The target is a PRC-barrel domain-containing protein from Ermolyevavirinae: MNKFKCVASSIRPDRNGNAFTLESIKKFENLEKPILVNYDQSRVVGRVTDAEVVDGKLIVSGELVVDITDLFVAPSFRSIDAYVEPDSDTLVHTNIEVMSYGLTTSHSDYEATPVEFLKED

The starting binder is an antibody Fv: VH: EVQLVQSGAEVKKPGESLKISCKGSGYTFEDRNIGWVRQMPGKGLEWMGMIDPEDSKIYYSEKFKVQVTISADKSISTAYLQWSSLKASDTAMYYCARGRGGNPQFILYWGQGTLVTVSS VL: DIVMTQTPLSLSVTPGQPASISCRSSQSLIDSDGQNSLHWYLQKPGQSPQLLIYEATTRLSGVPDRFSGSGSGTDFTLKISRVEAEDVGVYYCMQHQDYLRTFGQGTKVEIK

The two are predicted to dock like this:
């Protein structure tokens, strides 16, 4: 297993006009969740073991079975409640259920960073 | 505030032409697609097609692409639905509709509707 | 072409009782982001349609919590836990993929 760290998401509206409130993105904090390919529960490729929101950014760390660069760890959630901001059409998710994370080449969140593999202690 | 204001009700005879309008305000008109929805008396909603006002590209539903013309004039923030020769079967309520910018592009705003009555 | 099928086409409900409306698509509505491109609208008598639920499950702000959406892929359900008089109207599911939209036939909900 390869240890990693990255920014997974943020409260900033993403490229599809979706945003978390601070309250909703904090629901990821202190949860350990699997990392999946194509959101398929049978395709587990790692796990997030630590998650913290700092300055509106969801910072995650954990372990992956791969060491390939230029990949992102993105949150997976079910939205329960949201509102639309009138001027921007931004969907702001106010109530969510945390599901998992996905390993992806996508880059929808402007603050997301590629996985950074860490040295073994 | 985002508003879609449609032209008033029309009473027409078969064979006449008609152009109805939908004026968008409260947003940058050319930045969002405008669609049209038909509702025949006592029937459900039917998607007719939409236009991108920025480049005037039109995306018709297959059913409607030879029956109507969709157009827009971005200089006056207005979309149009037009018939060259009306039929009695064109009697319906017509709504203009604007989707959300970005995915998902569900329909977010609706006009008040324009009732078109075509009868001898 | 995507075909959207709603059942039932008409519902008569005693006030305070639950209601359930089914929507089935001829093909999967899961988009490239893993979300269901399926939305629910209510058209109250004499009004333009209004959005209730988008992406199968997400309630728009201001919609009462007695409304809930569920399902994925091809089978979707709208539930009203306790029907009220203001819930009367025609409910439509709608799909969107690319530049095409398709409505279900509509389900008329009445109070008996």
């Amino acid at each position: 297993m390869n240890k990693f760290k990255c920014v997974a998401s943020s409260i900033r509206p993403d490229r599809n006009g979706n945003a978390f409130t601070l309250e909703s993105i904090k629901k990821f904090e202190n949860l350990e969740k699997p990392i999946l390919v194509n959101y398929d529960q049978s395709r587990v490729v790692g796990r997030v073991t630590d998650a913290e929101v700092v300055d509106g950014k969801l910072i995650v760390s954990g372990e992956l079975v791969v060491d390939i660069t230029d990949l992102f760890v993105a949150p997976s959630f079910r939205s329960i409640d949201a509102y639309v901001e009138p001027d921007s059409d931004t969907l702001v998710h106010t109530n969510i259920e945390v599901m998992s994370y996905g390993l992806t080449t996508s880059h929808s969140d402007y603050e997301a960073t590629p996985v950074e593999f860490l040295k073994e202690d | 505030e985002v508003q879609l204001v449609q032209s008033g009700a029309e009473v027409k005879k078969p064979g006449e032409s008609l152009k109805i309008s939908c004026k968008g305000s409260g947003y940058t008109f050319e930045d969002r697609n405008i669609g049209w929805v038909r509702q025949m008396p006592g029937k459900g909603l039917e998607w007719m097609g939409m236009i991108d006002p920025e480049d005037s590209k039109i995306y018709y539903s297959e059913k409607f692409k030879v029956q109507v013309t969709i157009s827009a004039d971005k200089s006056i923030s207005t979309a149009y639905l037009q018939w060259s020769s009306l039929k009695a079967s064109d009697t319906a309520m017509y709504y203009c509709a604007r989707g959300r910018g970005g995915n998902p592009q569900f329909i977010l705003y609706w006009g008040q509707g324009t009732l078109v009555t075509v009868s001898s | 072409d995507i075909v959207m099928t709603q059942t039932p086409l008409s519902l008569s409900v005693t006030p305070g009782q639950p209601a359930s409306i089914s929507c089935r698509s001829s093909q999967s509505l899961i988009d490239s982001d893993g979300q269901n491109s399926l939305h629910w609208y209510l058209q109250k008598p004499g009004q333009s349609p209004q959005l209730l639920i988008y992406e199968a499950t997400t309630r728009l702000s201001g919609v009462p919590d007695r409304f809930s959406g569920s399902g994925s892929g091809t089978d979707f359900t709208l539930k009203i836990s306790r029907v009220e008089a203001e819930d009367v109207g025609v409910y439509y599911c709608m799909q969107h993929q690319d530049y095409l939209r398709t409505f279900g036939q509509g389900t008329k909900v009445e109070i008996k």

Binder residues are marked HC (heavy chain) or LC (light chain) and numbered sequentially along each chain; unmarked residues belong to the target. The site is mostly strand. LC CDR2 runs alongside Ser79 to Tyr83, hydrophobic binder side chains cover Val84 and Leu91, and HC Arg32 and HC Arg98 form salt bridges with Asp89 in a target loop.

All structures and outcomes here are computed predictions, not measurements. Each step mutates the best design so far, called the parent.

Step 1. True or false: HC Gly101 to Ser, in CDR3, is predicted to outperform the parent.

Result: False, it underperforms. The glycine backbone hydrogen-bonds to Asp89, while the serine variant has no reliable modelled pose. Serine could offer the same backbone bond, so that contact doesn't explain the drop.

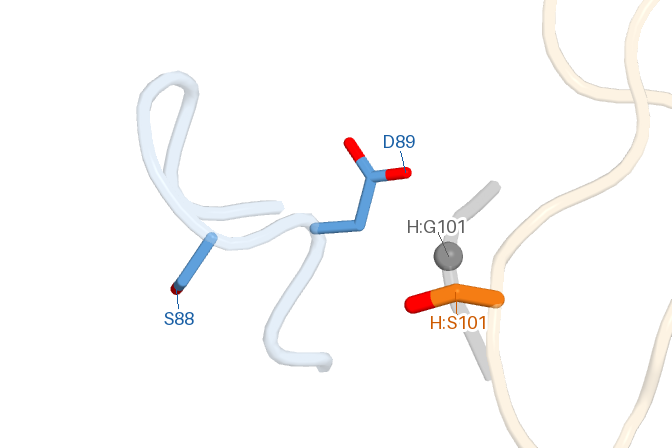
HC Gly101 (gray) to Ser (orange), beside target Ser88 and Asp89 (blue). Only one of the repeated predictions is pictured each time, with dashes for its possible hydrogen bonds; some don't hold up in repeat predictions, and the text doesn't count them.

Step 2. Does LC Leu60 to Ile, in CDR2, give a stronger or weaker predicted binder?

Result: Neither; it is about equivalent, and the parent stays. Both isomers only graze Ala82 and Val84, so moving the branch probably changes little.

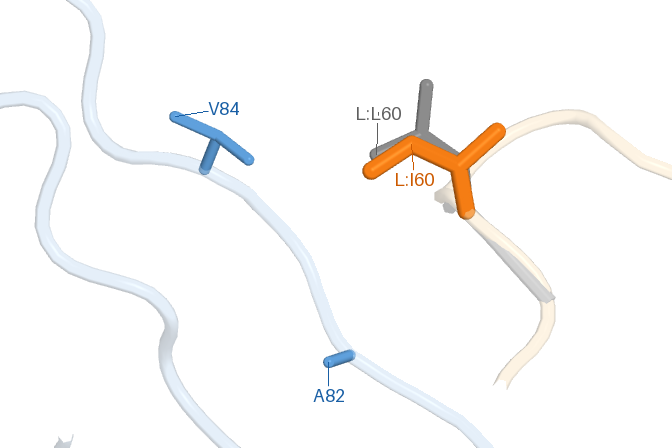
LC Leu60 to Ile, near target Ala82 and Val84.

Step 3. If HC Arg98 to Ile, HC Arg100 to Asn, LC Thr58 to His and LC Leu60 to Phe were the only differences, would predicted binding remain the same?

Result: No, it decreases, and the pose becomes uncertain. Isoleucine cannot replace the salt bridge from HC Arg98 to Asp89, and histidine may crowd Ser79 and Asp81, where LC Thr58 sits. No single mutation can be blamed.

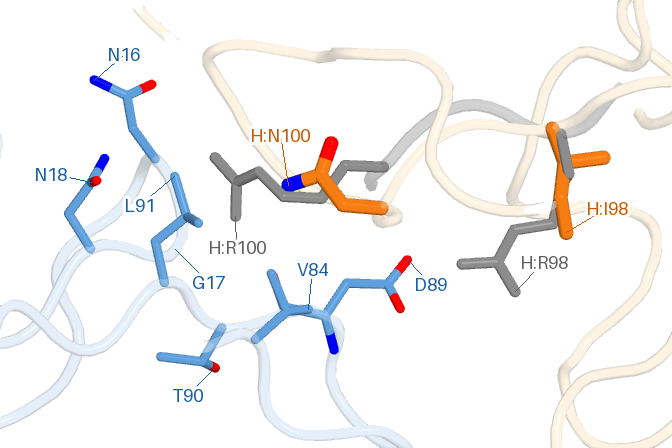
HC Arg100 to Asn and HC Arg98 to Ile, overlaid on the parent's pose near target Asn16, Asp89 and Leu91.

Step 4. Is the target expected to be bound less tightly after LC Thr58 to Ser?

Result: Yes, less tightly. This CDR2 threonine hydrogen-bonds to the Ser79 backbone and rests against Ser79 and Asp81; the variant cannot be placed with confidence. Serine keeps the hydroxyl but lacks the methyl, suggesting that threonine's shape matters.

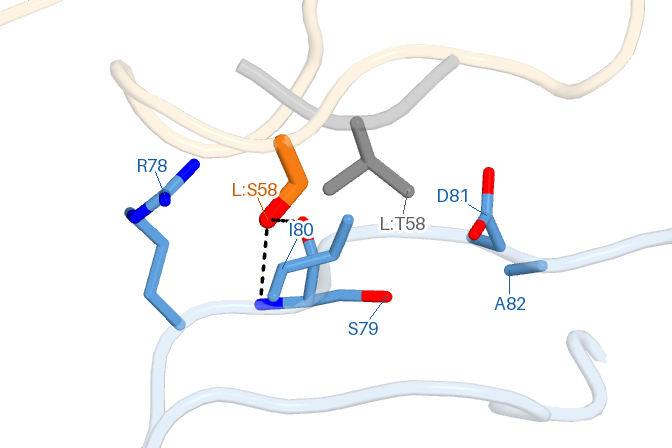
LC Thr58 to Ser, along target Arg78 to Ala82.

Step 5. True or false: combining HC Arg32 to His, HC Arg100 to Phe, HC Gly102 to Leu and LC Gln97 to Phe improves predicted binding.

Result: False, it underperforms, with no dependable pose. Both arginines engage Asp89 in the parent, whereas HC Gly102 only brushes Asn16 and LC Gln97 makes no steady contact. Losing the HC Arg32 salt bridge is a plausible cause, though it isn't isolated.

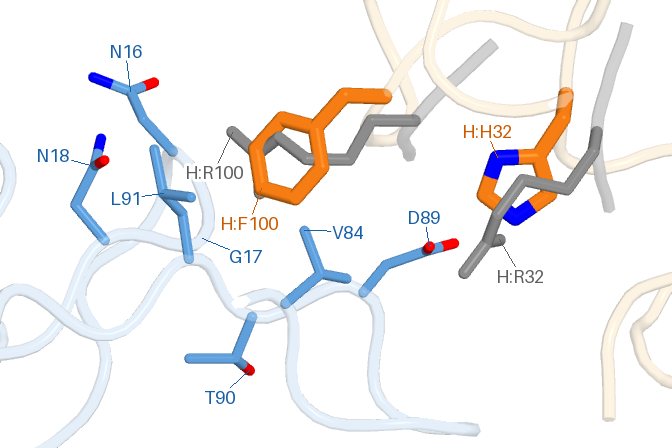
HC Arg100 to Phe and HC Arg32 to His, near target Asn16, Asp89 and Leu91.

Step 6. Which better describes HC Arg100 to Thr: a stronger or weaker predicted binder?

Result: Stronger, and it becomes the parent. This CDR3 arginine hydrogen-bonds to the backbones of Asn16, Gly17 and Asp89 and lies against Asp89 and Leu91; threonine merely skims Asp89. HC Leu108 gains packing against Asp89, while HC Gly101 loses its bond there and HC Pro104 leaves Leu91. The shorter side chain may let the loop settle more comfortably, but the contacts don't clearly explain the gain.

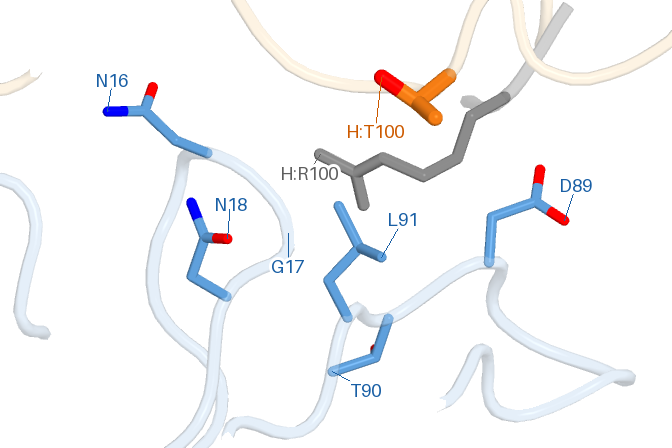
HC Arg100 to Thr, near target Asn16, Gly17, Asp89 and Leu91.

Step 7. With HC Gly99 to Asn, LC Asp33 to Gly, LC Gly34 to Ala and LC Leu60 to Tyr, does predicted binding remain the same?

Result: No, it falls sharply, leaving the pose unresolved. In the parent, LC Asp33 hydrogen-bonds to Asn16 and, through its backbone, to Tyr39. The other three touch the target lightly, but all grow larger, so crowding or altered loop shape could be responsible.

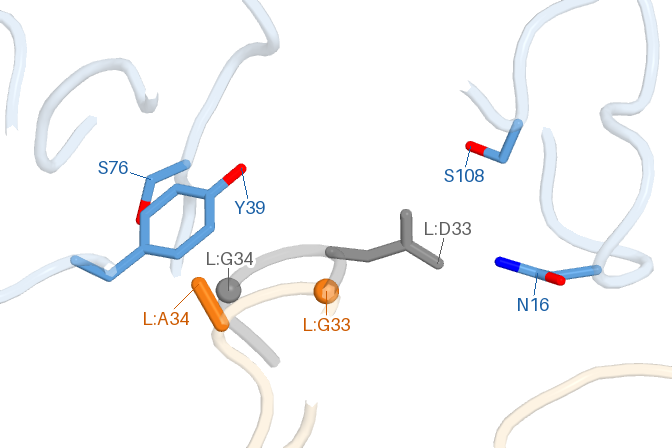
LC Asp33 to Gly and LC Gly34 to Ala, near target Asn16 and Tyr39.

Step 8. Is the target expected to be bound less tightly after LC Arg59 to His?

Result: Yes, less tightly. The arginine pairs its backbone with those of Ile80 and Ala82 and forms a salt bridge with Asp81. Histidine yields no convincing pose; shorter and mostly neutral, it probably cannot sustain that bridge.

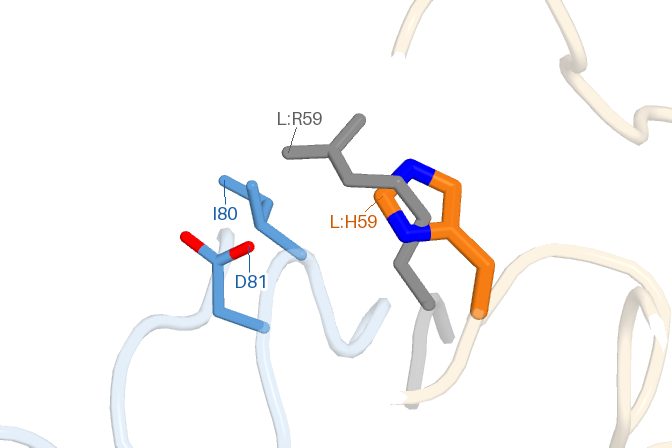
LC Arg59 to His, beside target Ile80 and Asp81.

Step 9. True or false: LC Gln35 to Lys, in CDR1, is predicted to outperform the parent.

Result: False, the two roughly tie, and the parent stays. Either side chain just reaches Phe77, and the added charge finds no apparent partner.

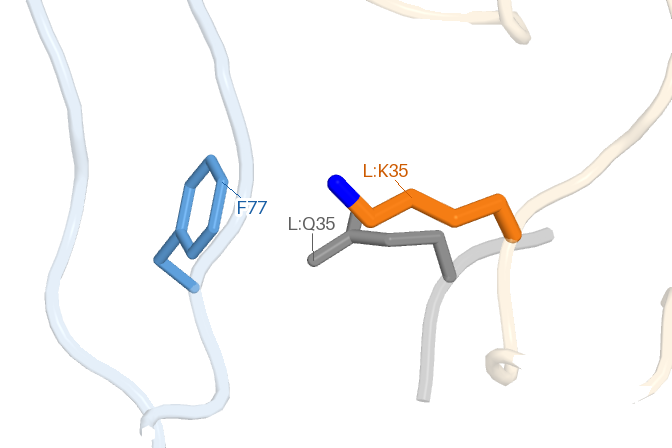
LC Gln35 to Lys, near target Phe77.

Step 10. Do HC Arg98 to Lys, HC Asn103 to Glu, LC Asp33 to Tyr and LC Tyr54 to Arg together give a stronger or weaker predicted binder?

Result: A far weaker one, with no trustworthy pose. Arginine puts a charge where LC Tyr54 meets hydrophobic Leu91, lysine may bridge to Asp89 less well than HC Arg98, and tyrosine adds bulk near Asn16 and Tyr39. Any of these could contribute.

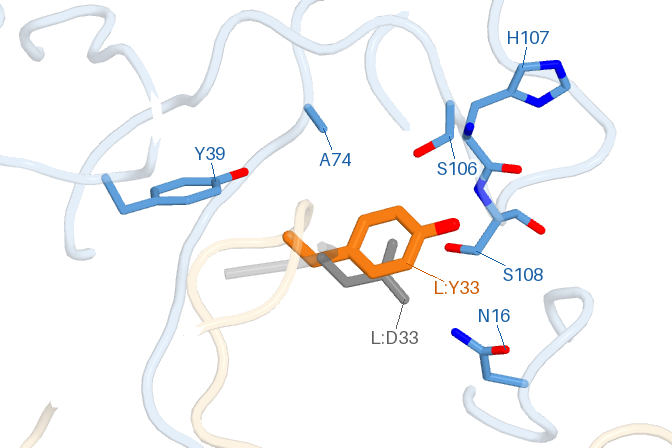
LC Asp33 to Tyr, near target Asn16, Tyr39 and Ser108.

Step 11. If LC Asp33 to Gly were the only difference, would predicted binding remain the same?

Result: Yes, about the same, so the parent is kept. The side-chain bond to Asn16 disappears, but the backbone bond to Tyr39 survives. This mutation alone therefore doesn't account for step 7.

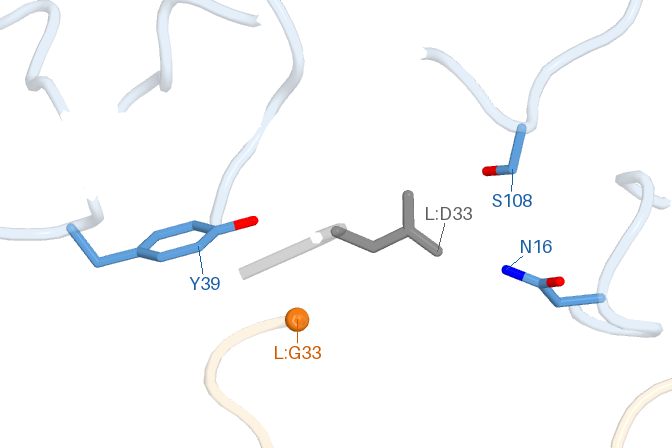
LC Asp33 to Gly, near target Asn16, Tyr39 and Ser108.

Step 12. Is the target expected to be bound less tightly after LC Asp33 to Ser?

Result: No, about equally tightly, and the parent stays. Serine also keeps the Tyr39 bond and drops the one to Asn16, which again looks dispensable. Elsewhere, HC Leu108 slips off Asp89.

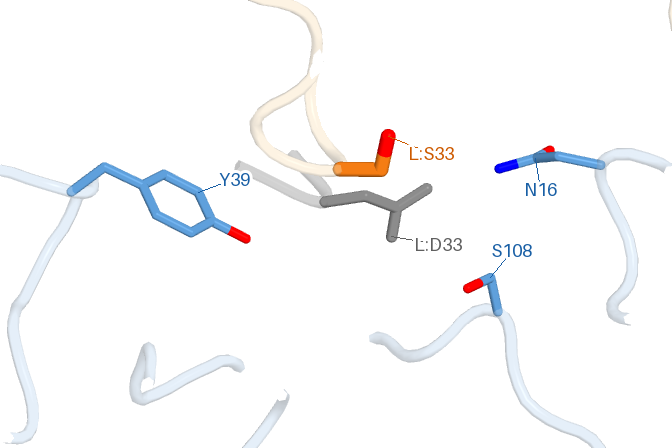
LC Asp33 to Ser, near target Asn16, Tyr39 and Ser108.

Step 13. True or false: LC Tyr54 to Leu, in the framework just before CDR2, is predicted to outperform the parent.

Result: True, by a wide margin, and it becomes the parent. Both side chains press against Leu91, and HC Leu108 loses its Asp89 packing. A compact aliphatic group may fit Leu91 better than a bulky ring with a polar tip, though no new contact explains so large a gain.

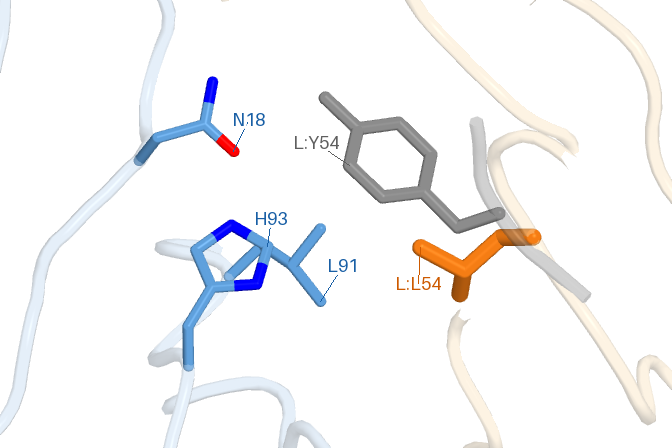
LC Tyr54 to Leu, near target Asn18, Leu91 and His93.

Step 14. Which better describes HC Asn103 to Glu, in CDR3: a stronger or weaker predicted binder?

Result: Neither; it is about equivalent and isn't carried forward. A glancing contact with Asn16 becomes a backbone-to-backbone hydrogen bond, a reminder that an extra bond need not improve a design.

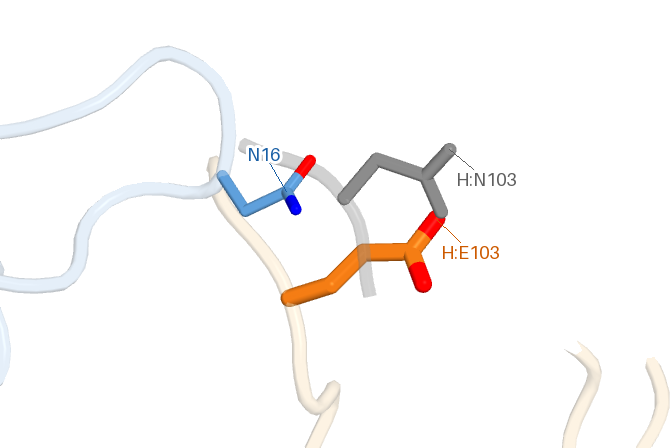
HC Asn103 to Glu, beside target Asn16.

Step 15. With HC Ile58 to Thr, HC Gly99 to Leu, HC Gly101 to Lys and LC Gln35 to Lys, does predicted binding remain the same?

Result: No, it increases, and all four are carried forward. HC Lys101 keeps a backbone bond to Asp89 that the parent's glycine has regained; the other three new residues make no steady contact. Meanwhile, HC Arg32 gains a hydrogen bond to the Asp87 backbone, and the HC Asn103 backbone gains one to Asn18. The benefit may come indirectly through loop shape, and no single mutation can take credit.

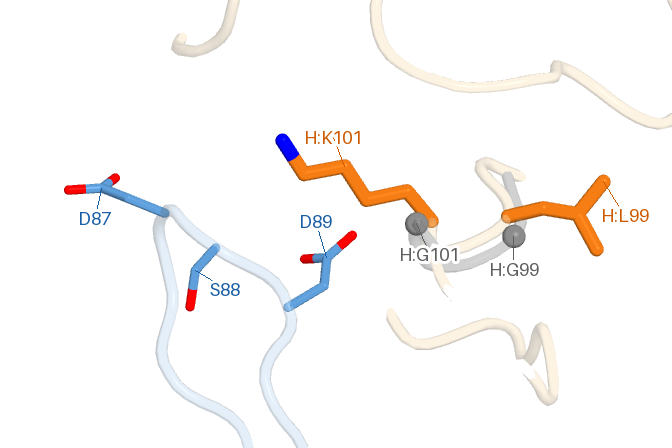
HC Gly101 to Lys and HC Gly99 to Leu, near target Asp87, Ser88 and Asp89.

Step 16. Is the target expected to be bound less tightly after HC Arg32 to Asn, HC Phe106 to Ile, LC Thr58 to Tyr and LC Leu60 to Tyr?

Result: Yes, far less tightly, and no clear pose emerges. The mutations remove a charge paired with Asp89 and a ring resting on Val84, while bringing two large rings to the strand around Ala82. Lost attraction and crowding are both plausible.

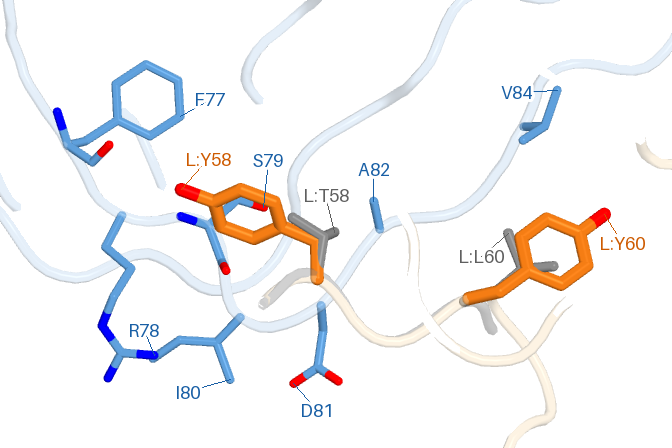
LC Thr58 to Tyr and LC Leu60 to Tyr, overlaid on the parent's pose near target Ser79, Asp81, Ala82 and Val84.

The best design overall comes from step 15: VH: EVQLVQSGAEVKKPGESLKISCKGSGYTFEDRNIGWVRQMPGKGLEWMGMIDPEDSKTYYSEKFKVQVTISADKSISTAYLQWSSLKASDTAMYYCARLTKGNPQFILYWGQGTLVTVSS VL: DIVMTQTPLSLSVTPGQPASISCRSSQSLIDSDGKNSLHWYLQKPGQSPQLLILEATTRLSGVPDRFSGSGSGTDFTLKISRVEAEDVGVYYCMQHQDYLRTFGQGTKVEIK

It carries HC Ile58 to Thr, HC Gly99 to Leu, HC Arg100 to Thr, HC Gly101 to Lys, LC Gln35 to Lys and LC Tyr54 to Leu. Its predicted binding is far better than the start's, and its interface is confidently modelled.

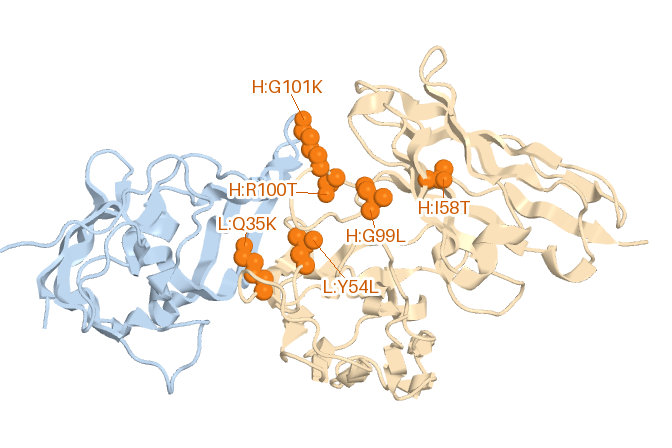
The final complex, with the target pale blue, the binder pale orange and mutated side chains as orange spheres.

For this target, the predictions favor backbone pairing with Ile80 and Ala82 through LC Arg59 and LC Ser61, supported by a small, branched hydroxyl side chain at LC 58 and arginine at LC 59 for Asp81. They favor keeping HC Arg32 and HC Arg98 around Asp89, with threonine rather than another arginine at HC 100. The hydrophobic patch is best served by leucine at LC 54 against Leu91, with HC Phe106 and HC Leu108 over Val84.

There is room for small residues at LC 33, lysine at LC 35, isoleucine at LC 60 and glutamate at HC 103. The predictions disfavor serine at LC 58 or HC 101 and histidine at LC 59. Aromatic rings at LC 58 or LC 60, a charge at LC 54 and replacing HC Arg32 or HC Arg98 also look risky, though that evidence comes only from combined mutations.